Lecture notes: a minibinder against an ester cyclase, one design at a time

The target is an ester cyclase from Aliamphritea, possibly a single domain of it.

Target sequence: MFLTKQFNKSATLLTTTAAAMILSTNALALSVEEGGAIVKPFYDFLSNPTDTRQADKARQSFHSDWQSFYDNSGSKNLDQTIETLSGIGQLIPDLNWEIKDIKIAGDTVIVRGEATGTPAGDFFGVAHSGNSFKIMSIDMHTVEDGKVKTSYHIEDWATAMRQLSQAK

Starting minibinder: GRRPTYEEIREFLRKLGIPFDDDFVADVLERYLDRASSPSSPEELREKFAKQMRLVFGPENARKILDYLRRA

Predicted structure:
């Protein structure tokens, strides 16, 4: 009776171990297809930033406590991000954000993008000229439970401001 | 007012603590000040800039930044 109970409990332990290994394997990486599907609604919104339907679709890609880091320490939440981008979209009605490449590093989706636009008037301190910008962006989106939990991002706005400032 | 240096603008923005990259905002402010420093600069320039600041940074952050620029 003693030895039989010991072996039966060992079999239960092996079953628990197998379940843990399966769970760990599934948590190690996203596919490009999975990562792309998660983040794409955000880039559709970036290309239509005053469209509330696109904003609503993009919100579904993010955790409610999402942090969008515009540098190594400072961040916006989801509402602040949507509001800021809506404001930028009013200044740049043809803003377009094309996904150029997607790489996966475990649970992180890395997007290289290209942003283009022609401000409809002055763009802050830059006088309206009809000039357009074309710049690169890099975004790193860390996914948790199928939604983006944090993003770190950089856009080459310094180059955009220079391109907008050039004499025609 | 005296035009603030880039460093003075950066320090103001750091203390203000708005959720935007301080270098980007400082560049925006310097470009505006370059245009607004002319004695003949039109009031329309200031009005347009103020509206854009409110639209992108929000009314409260825009007010604080614009008050700072008036004093400078």
């Amino acid at each position: 009776m003693f030895l039989t109970k010991q072996f039966n409990k060992s079999a239960t332990l092996l079953t628990t171990t197998a379940a843990a290994m399966i769970l760990s394997t599934n948590a190690l990486a996203l596919s490009v297809e999975e990562g792309g599907a998660i983040v794409k609604p955000f880039y559709d919104f970036l290309s239509n930033p005053t469209d509330t339907r696109q904003a609503d679709k993009a919100r579904q890609s993010f955790h409610s406590d999402w942090q969008s880091f515009y540098d190594n320490s400072g961040s916006k939440n989801l509402d602040q991000t949507i509001e800021t981008l809506s404001g930028i979209g009013q200044l740049i009605p043809d803003l377009n954000w094309e996904i150029k490449d997607i790489k996966i590093a475990g649970d992180t989706v890395i997007v290289r993008g290209e942003a283009t636009g022609t401000p409809a008037g002055d763009f802050f301190g830059v006088a309206h000229s009809g000039n357009s910008f074309k710049i690169m962006s890099i975004d790193m989106h860390t996914v948790e439970d199928g939604k983006v939990k944090t993003s770190y991002h950089i856009e080459d706005w310094a180059t955009a401001m220079r391109q907008l400032s050039q004499a025609k | 007012g005296r035009r603030p240096t880039y460093e003075e603008i950066r320090e103001f923005l750091r203390k203000l603590g708005i959720p935007f990259d301080d270098d980007f905002v400082a560049d925006v402010l310097e470009r505006y000040l370059d245009r607004a420093s002319s004695p003949s600069s039109p009031e329309e320039l200031r009005e347009k800039f103020a509206k854009q600041m409110r639209l992108v940074f929000g009314p409260e952050n825009a007010r604080k930044i614009l008050d700072y620029l008036r004093r400078a």

Every structure and every binding outcome in these notes was predicted by computer, and none was measured in a laboratory.

1. The F20M/L55I design is set against the baseline, here the starting binder, and its binding is predicted to be far inferior. The baseline stays as it was. F20 sits in a binder loop, packing on target K76 and T84 while its backbone hydrogen-bonds to target Y70. M20 keeps only light touches there, and the backbone bond is gone. On helix 3, I55 still packs on target G87, Q90 and L91, as L55 did. Further off, binder R35 loses its salt bridge with target D122. A likely reason is that methionine lacks the flat aromatic ring of phenylalanine, though the two changes were not separated.

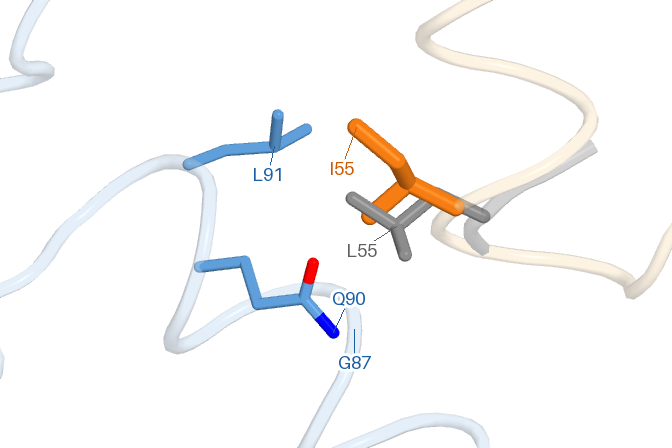
Close-up of L55I, with the old side chain gray, the new one orange and target residues G87, Q90 and L91 blue. In every panel, a dashed line is a polar contact in that particular model; the text follows the consensus of the predictions, so the two can differ.

2. Benchmarked against the baseline, the D21N/Q52N design is predicted to rank higher for binding. Both changes are carried forward. In the loop, D21 lies close to target D71, negative beside negative. N21 is neutral, hydrogen-bonds to D71 and packs on target Y70. On helix 3, N52 is one carbon shorter than Q52 but keeps the side-chain hydrogen bonds to the backbone of target D122 and F124, along with packing on target L91. Some contacts are lost elsewhere, including that of binder F49 with target F124. Relief of the charge clash may contribute, but the pair was tried only together, so neither change can claim the gain.

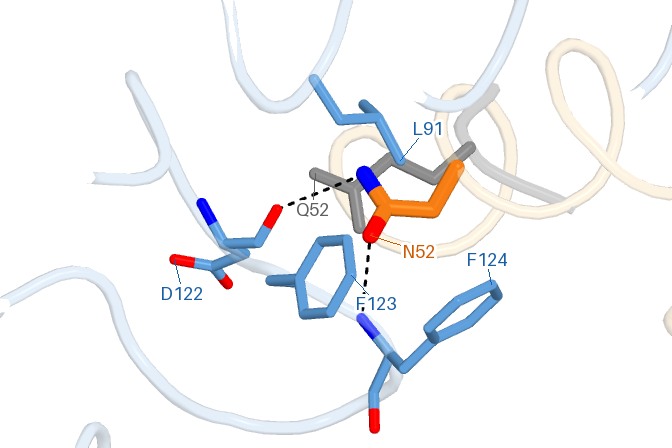
Close-up of Q52N, with target residues L91, D122, F123 and F124.

3. With V28I/N52W in place, predicted binding falls sharply, and the baseline is kept. V28, on helix 2, packs on target F124. N52 packs on target L91 and hydrogen-bonds to the backbone of target D122 and F124. The model finds no trustworthy arrangement for the new complex, so new contacts cannot be read from it. Tryptophan is far bulkier than asparagine and has no amide group, which probably costs the polar contacts at 52. The share owed to V28I is unknown.

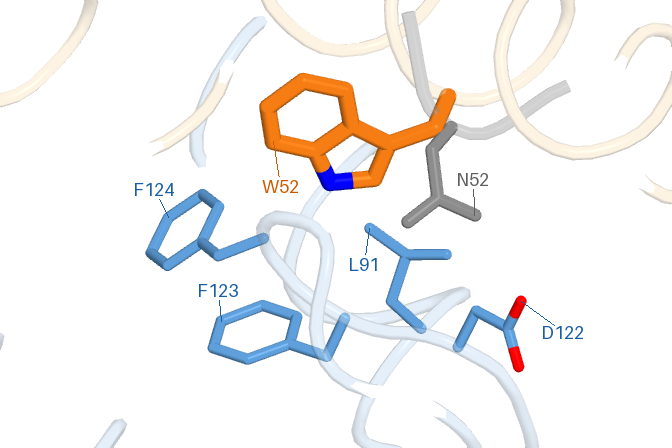
Close-up of N52W, with target residues L91, D122, F123 and F124.

4. The F20D/V56H design has been scored against the baseline, and its predicted binding is judged far worse. Neither change is kept. F20 packs on target K76 and T84, and V56, on helix 3, packs on target F124. Again the model cannot place the complex reliably. Both changes swap a greasy side chain for a polar one, and D20 also gives up the aromatic ring. Loss of hydrophobic packing is the natural inference, with no way to divide the blame.

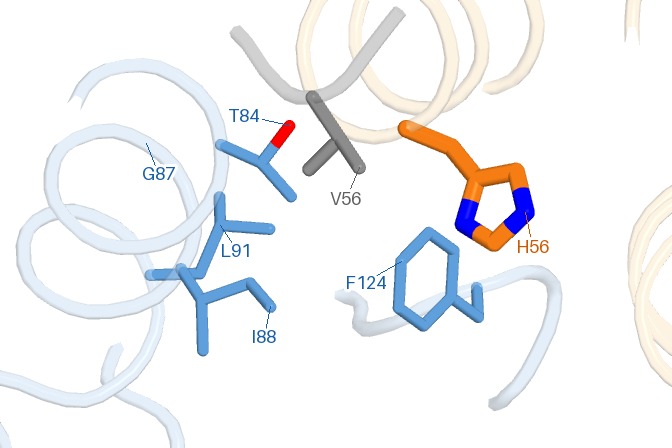
Close-up of V56H, with the variant laid onto the earlier design's pose and target residues T84, G87, I88, L91 and F124.

5. Record for N21L/L55F. Predicted outcome: a large loss of affinity, so the baseline stands. N21 packs on target Y70 and hydrogen-bonds to target D71. L55 packs on target Q90 and L91. Leucine cannot make the side-chain hydrogen bond that asparagine makes, and phenylalanine is larger than the leucine it replaces. Either could hurt, but the predicted pose is too uncertain to show which does.

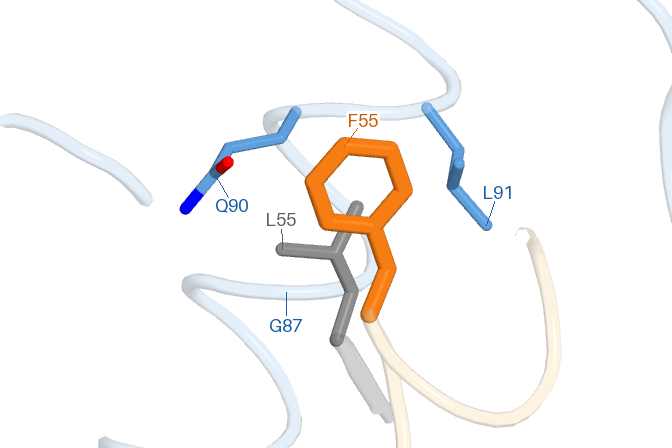
Close-up of L55F, with target residues G87, Q90 and L91.

6. Upon N21L/P39E, the complex with the target is predicted to form far less readily, and both changes are dropped. Here the model does give a usable pose. L21 only grazes target Y70, and the hydrogen bond to target D71 is gone. Position 39, in another binder loop, has no steady target contact before or after. Binder F49 gains packing on target F124, while R31 loses its packing on target G125. The lost polar contact at 21 is the likelier cause, since P39 lies away from the target, but the pair does not prove it.

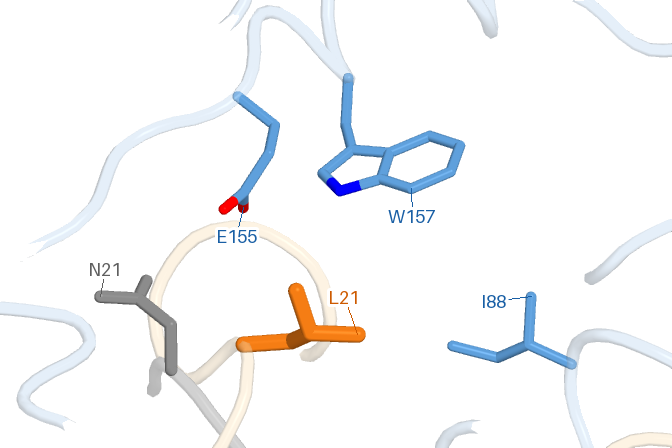
Close-up of N21L, with the old binder laid onto the new pose and target residues I88, E155 and W157.

7. The R31Y/D67E design is set against the baseline, and its binding is predicted to be far inferior. The baseline does not move. R31, on helix 2, packs on target G125 and M161. Y31 packs on G125 and V126 instead and hydrogen-bonds to target S165. Position 67, on helix 4, has no steady target contact either way, and its change keeps the negative charge. Elsewhere, binder K48 gains a salt bridge with target D122 while R35 loses its own. Removing the positive charge at 31 is a plausible cause, though the local contacts alone would not predict so large a drop.

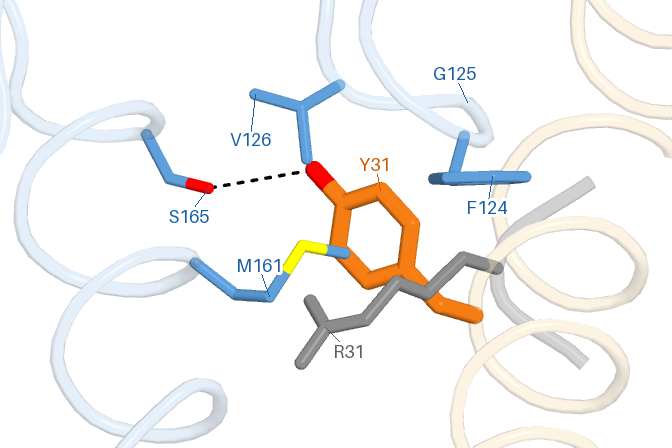
Close-up of R31Y, with target residues F124, G125, V126, M161 and S165.

8. Benchmarked against the baseline, the F20H/N52K design is predicted to rank far lower for binding, and it is set aside. F20 packs on target K76 and T84, and N52 hydrogen-bonds to the backbone of target D122 and F124. No dependable pose comes out for the new pair. Histidine is aromatic but more polar than phenylalanine, and lysine is longer than asparagine and charged. Poorer packing at 20 is one possible reason, and the effect of K52 cannot be told apart from it.

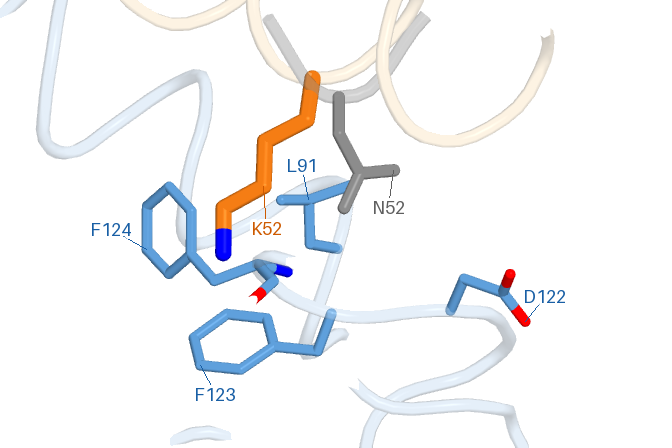
Close-up of N52K, with the variant laid onto the earlier design's pose and target residues L91, D122, F123 and F124.

9. With I18P/F20M in place, predicted binding falls sharply, and the baseline is unchanged. I18 touches target Y70 only lightly, and P18 makes similarly light contact with target Y70, G74 and S75. M20 loses the packing on target K76 and T84 and the backbone hydrogen bond to Y70. Neighbors suffer too: P19 loses its backbone bond to K76, and N21 loses both its contacts. Gains on helix 3, including a K48 salt bridge with target D122, do not make up for this in the prediction. The missing aromatic ring at 20 is again a fair suspect.

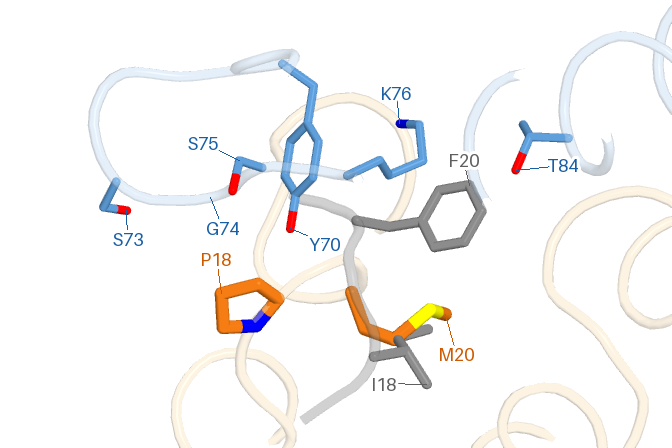
Close-up of F20M and I18P, with target residues Y70, S73, G74, S75, K76 and T84.

10. The P19E/K48N design has been scored against the baseline, and its predicted binding is judged far worse. Neither change is carried forward. In the loop, E19 keeps the backbone hydrogen bond to target K76 but packs on target Y70 rather than on K76. On helix 3, N48 still packs on target D122, as K48 did. N52 loses its hydrogen bond to the D122 backbone, and R31 loses packing on target G125. One candidate reason is that N48 no longer offers a positive charge beside the negative D122.

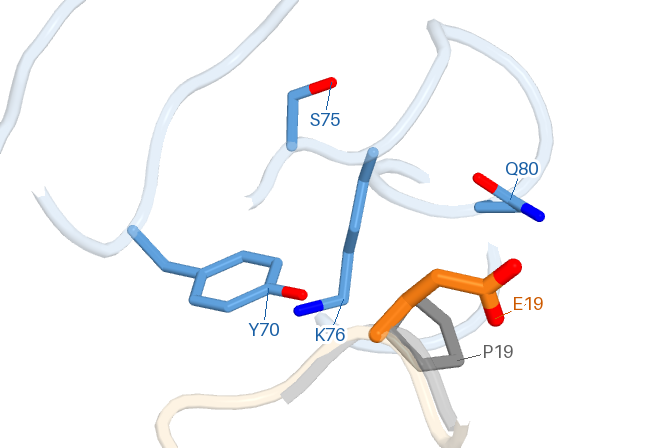
Close-up of P19E, with target residues Y70, S75, K76 and Q80.

11. Record for R35W/M53Q. Predicted outcome: a large loss of affinity, and the baseline holds. R35, on helix 2, forms a salt bridge with target D122 and packs on target A127. M53, on helix 3, packs on target F124. The new complex has no reliable predicted arrangement. Tryptophan is uncharged, so it cannot replace the salt bridge, which is the simplest explanation. M53Q, which puts a polar group against an aromatic residue, may also add to the loss.

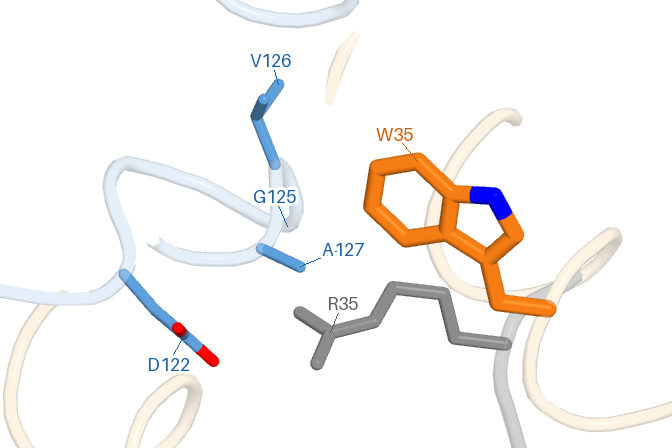
Close-up of R35W, with target residues D122, G125, V126 and A127.

12. Upon F20W/M53Y, the complex with the target is predicted to form far less readily, and the baseline remains. Yet W20 keeps the backbone hydrogen bond to target Y70 and the packing on K76 and T84, and adds packing on target I88. Y53 still packs on target F124. Nearby, P19 loses packing on K76, and N21 loses its contacts with target Y70 and D71. The larger ring of tryptophan may disturb these loop neighbors, but the contacts do not fully account for the size of the drop.

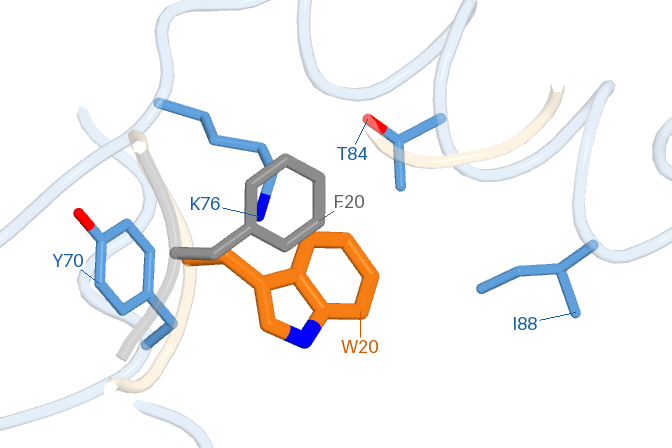
Close-up of F20W, with target residues Y70, K76, T84 and I88.

13. The N21D/V28S design is set against the baseline, and its binding is predicted to be superior. Both changes are carried forward, so position 21 returns to its original aspartate while N52 stays. D21 only brushes target Y70 and gives up the hydrogen bond to target D71. S28, smaller than valine, still packs on target F124. Elsewhere, binder F24 gains packing on target M161, F49 on F124 and V56 on I88, while F20 loses K76. The smaller side chain at 28 may let the helices settle closer, but this is only an inference, and the pair was not separated.

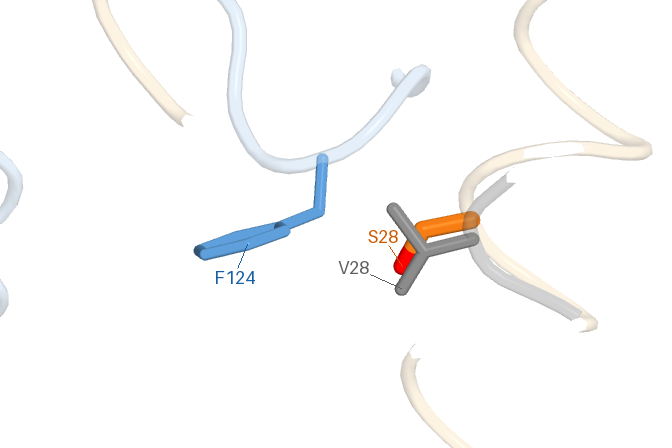
Close-up of V28S, with target residue F124.

14. Benchmarked against the baseline, the F20M/R31Y design is predicted to rank far lower for binding, and it goes no further. M20 loses the backbone hydrogen bond to target Y70 and the packing on T84, leaving light touches on Y70 and K76. Y31 keeps target G125 and V126 but loses M161. F24 and N52 pick up packing on target F123 and F124. The design lacks both the aromatic ring at 20 and the positive charge at 31, and either loss could matter.

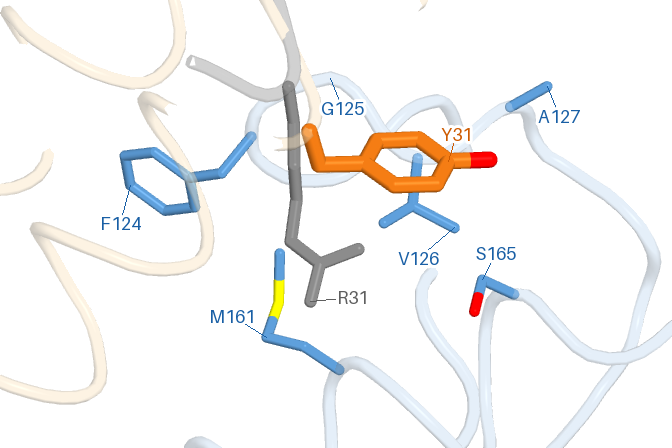
Close-up of R31Y, with target residues F124, G125, V126, A127, M161 and S165.

15. With S28A/R31F in place, predicted binding falls sharply, and the baseline is kept. A28 still packs on target F124. F31 holds target G125, V126 and M161 and adds S165. F24 trades target M161 for F123, and I18 gains a backbone hydrogen bond to Y70. Counting contacts would not foretell this result. What is missing is the charge of R31 and the hydroxyl of S28, and the design cannot say which counts for more.

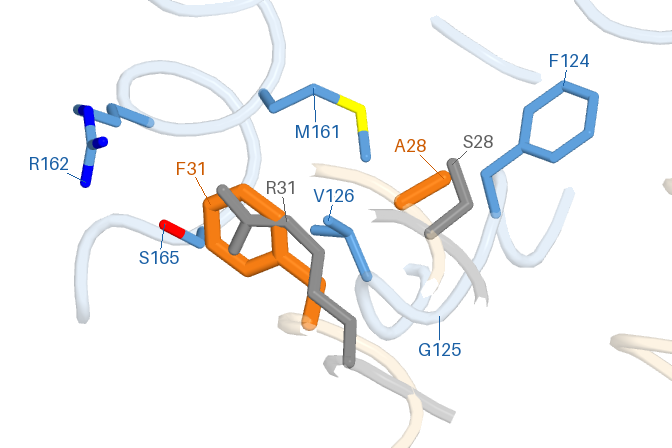
Close-up of R31F and S28A, with target residues F124, G125, V126, M161, R162 and S165.

16. The R31Y/D67E design, tried earlier on an older baseline, has been scored against the current one, and its predicted binding is judged far worse. The baseline stands. R31 packs on target G125, V126 and M161, and D67 has no steady target contact. This time the model settles on no credible pose. Loss of the positive charge at 31 remains the plainest inference.

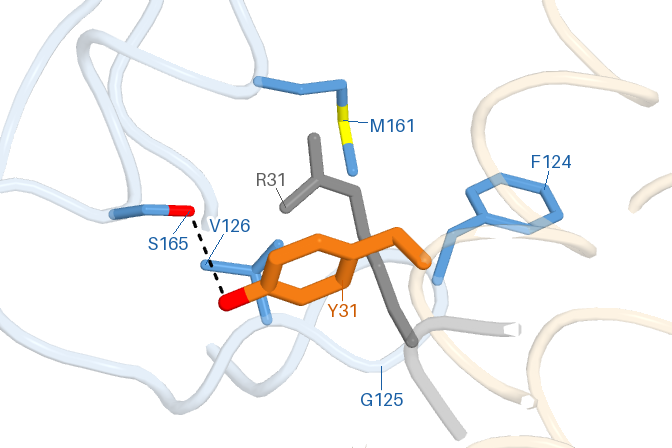
Close-up of R31Y, with target residues F124, G125, V126, M161 and S165.

17. Record for D27L/R31Y. Predicted outcome: a plain loss of affinity, and neither change is kept. D27, on helix 2, has no steady target contact, whereas L27 packs on target A158 and M161. Y31 keeps the packing of R31 on G125, V126 and M161 and adds S165. P19 loses its packing on target K76. The contacts mostly grow, so they do not explain the loss, though the charge at 31 is again absent.

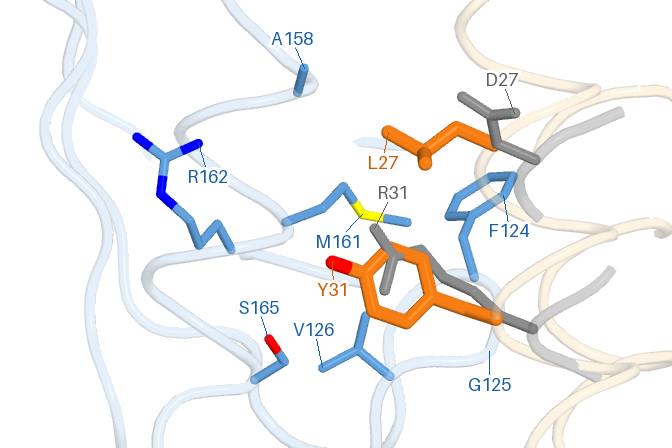
Close-up of R31Y and D27L, with target residues F124, G125, V126, A158, M161, R162 and S165.

The best design overall is the one reached with N21D/V28S. It differs from the starting binder only by Q52N and V28S, and it is predicted to bind far better.

Final minibinder: GRRPTYEEIREFLRKLGIPFDDDFVADSLERYLDRASSPSSPEELREKFAKNMRLVFGPENARKILDYLRRA

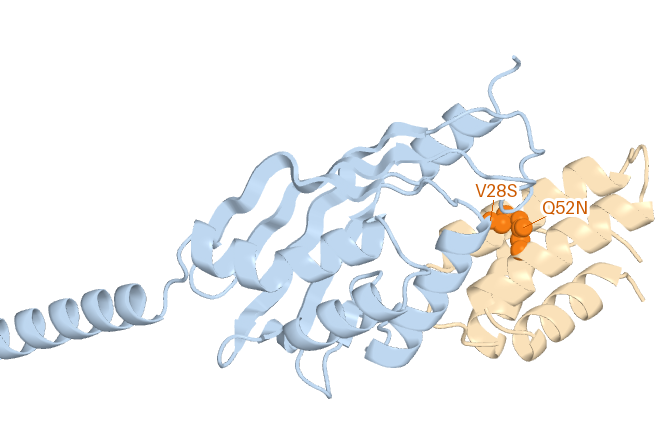
The whole final complex, target pale blue and binder pale orange, with side chains that differ from the start as orange spheres.

What does this target want from a binder? The predictions favor a phenylalanine at 20, against target Y70 and T84. Methionine, aspartate, histidine and tryptophan all came with large losses, and methionine did so with three different partners. They favor an arginine at 31, beside target G125, V126 and M161. Tyrosine and phenylalanine there always accompanied a loss, even where the packing was kept. Arginine at 35, paired with target D122, also looks worth keeping, on the evidence of one paired change.

Around target F124, the predictions favor a small residue at 28 and a short amide at 52 that can reach the target's backbone. Serine and asparagine are in the final design, while isoleucine at 28 and tryptophan or lysine at 52 came with large losses. Leucine at 55, methionine at 53 and valine at 56 are best left alone, as every replacement tried fell in a losing pair. At 21, a polar residue seems to suit the spot: asparagine and aspartate each appeared in a better design, and leucine twice in a far worse one.

Avoid trading away charge at 31 or 35, or the phenylalanine ring at 20, for a few extra contacts. Since every design changed two positions at once, treat each of these lessons as a strong hint and test it singly.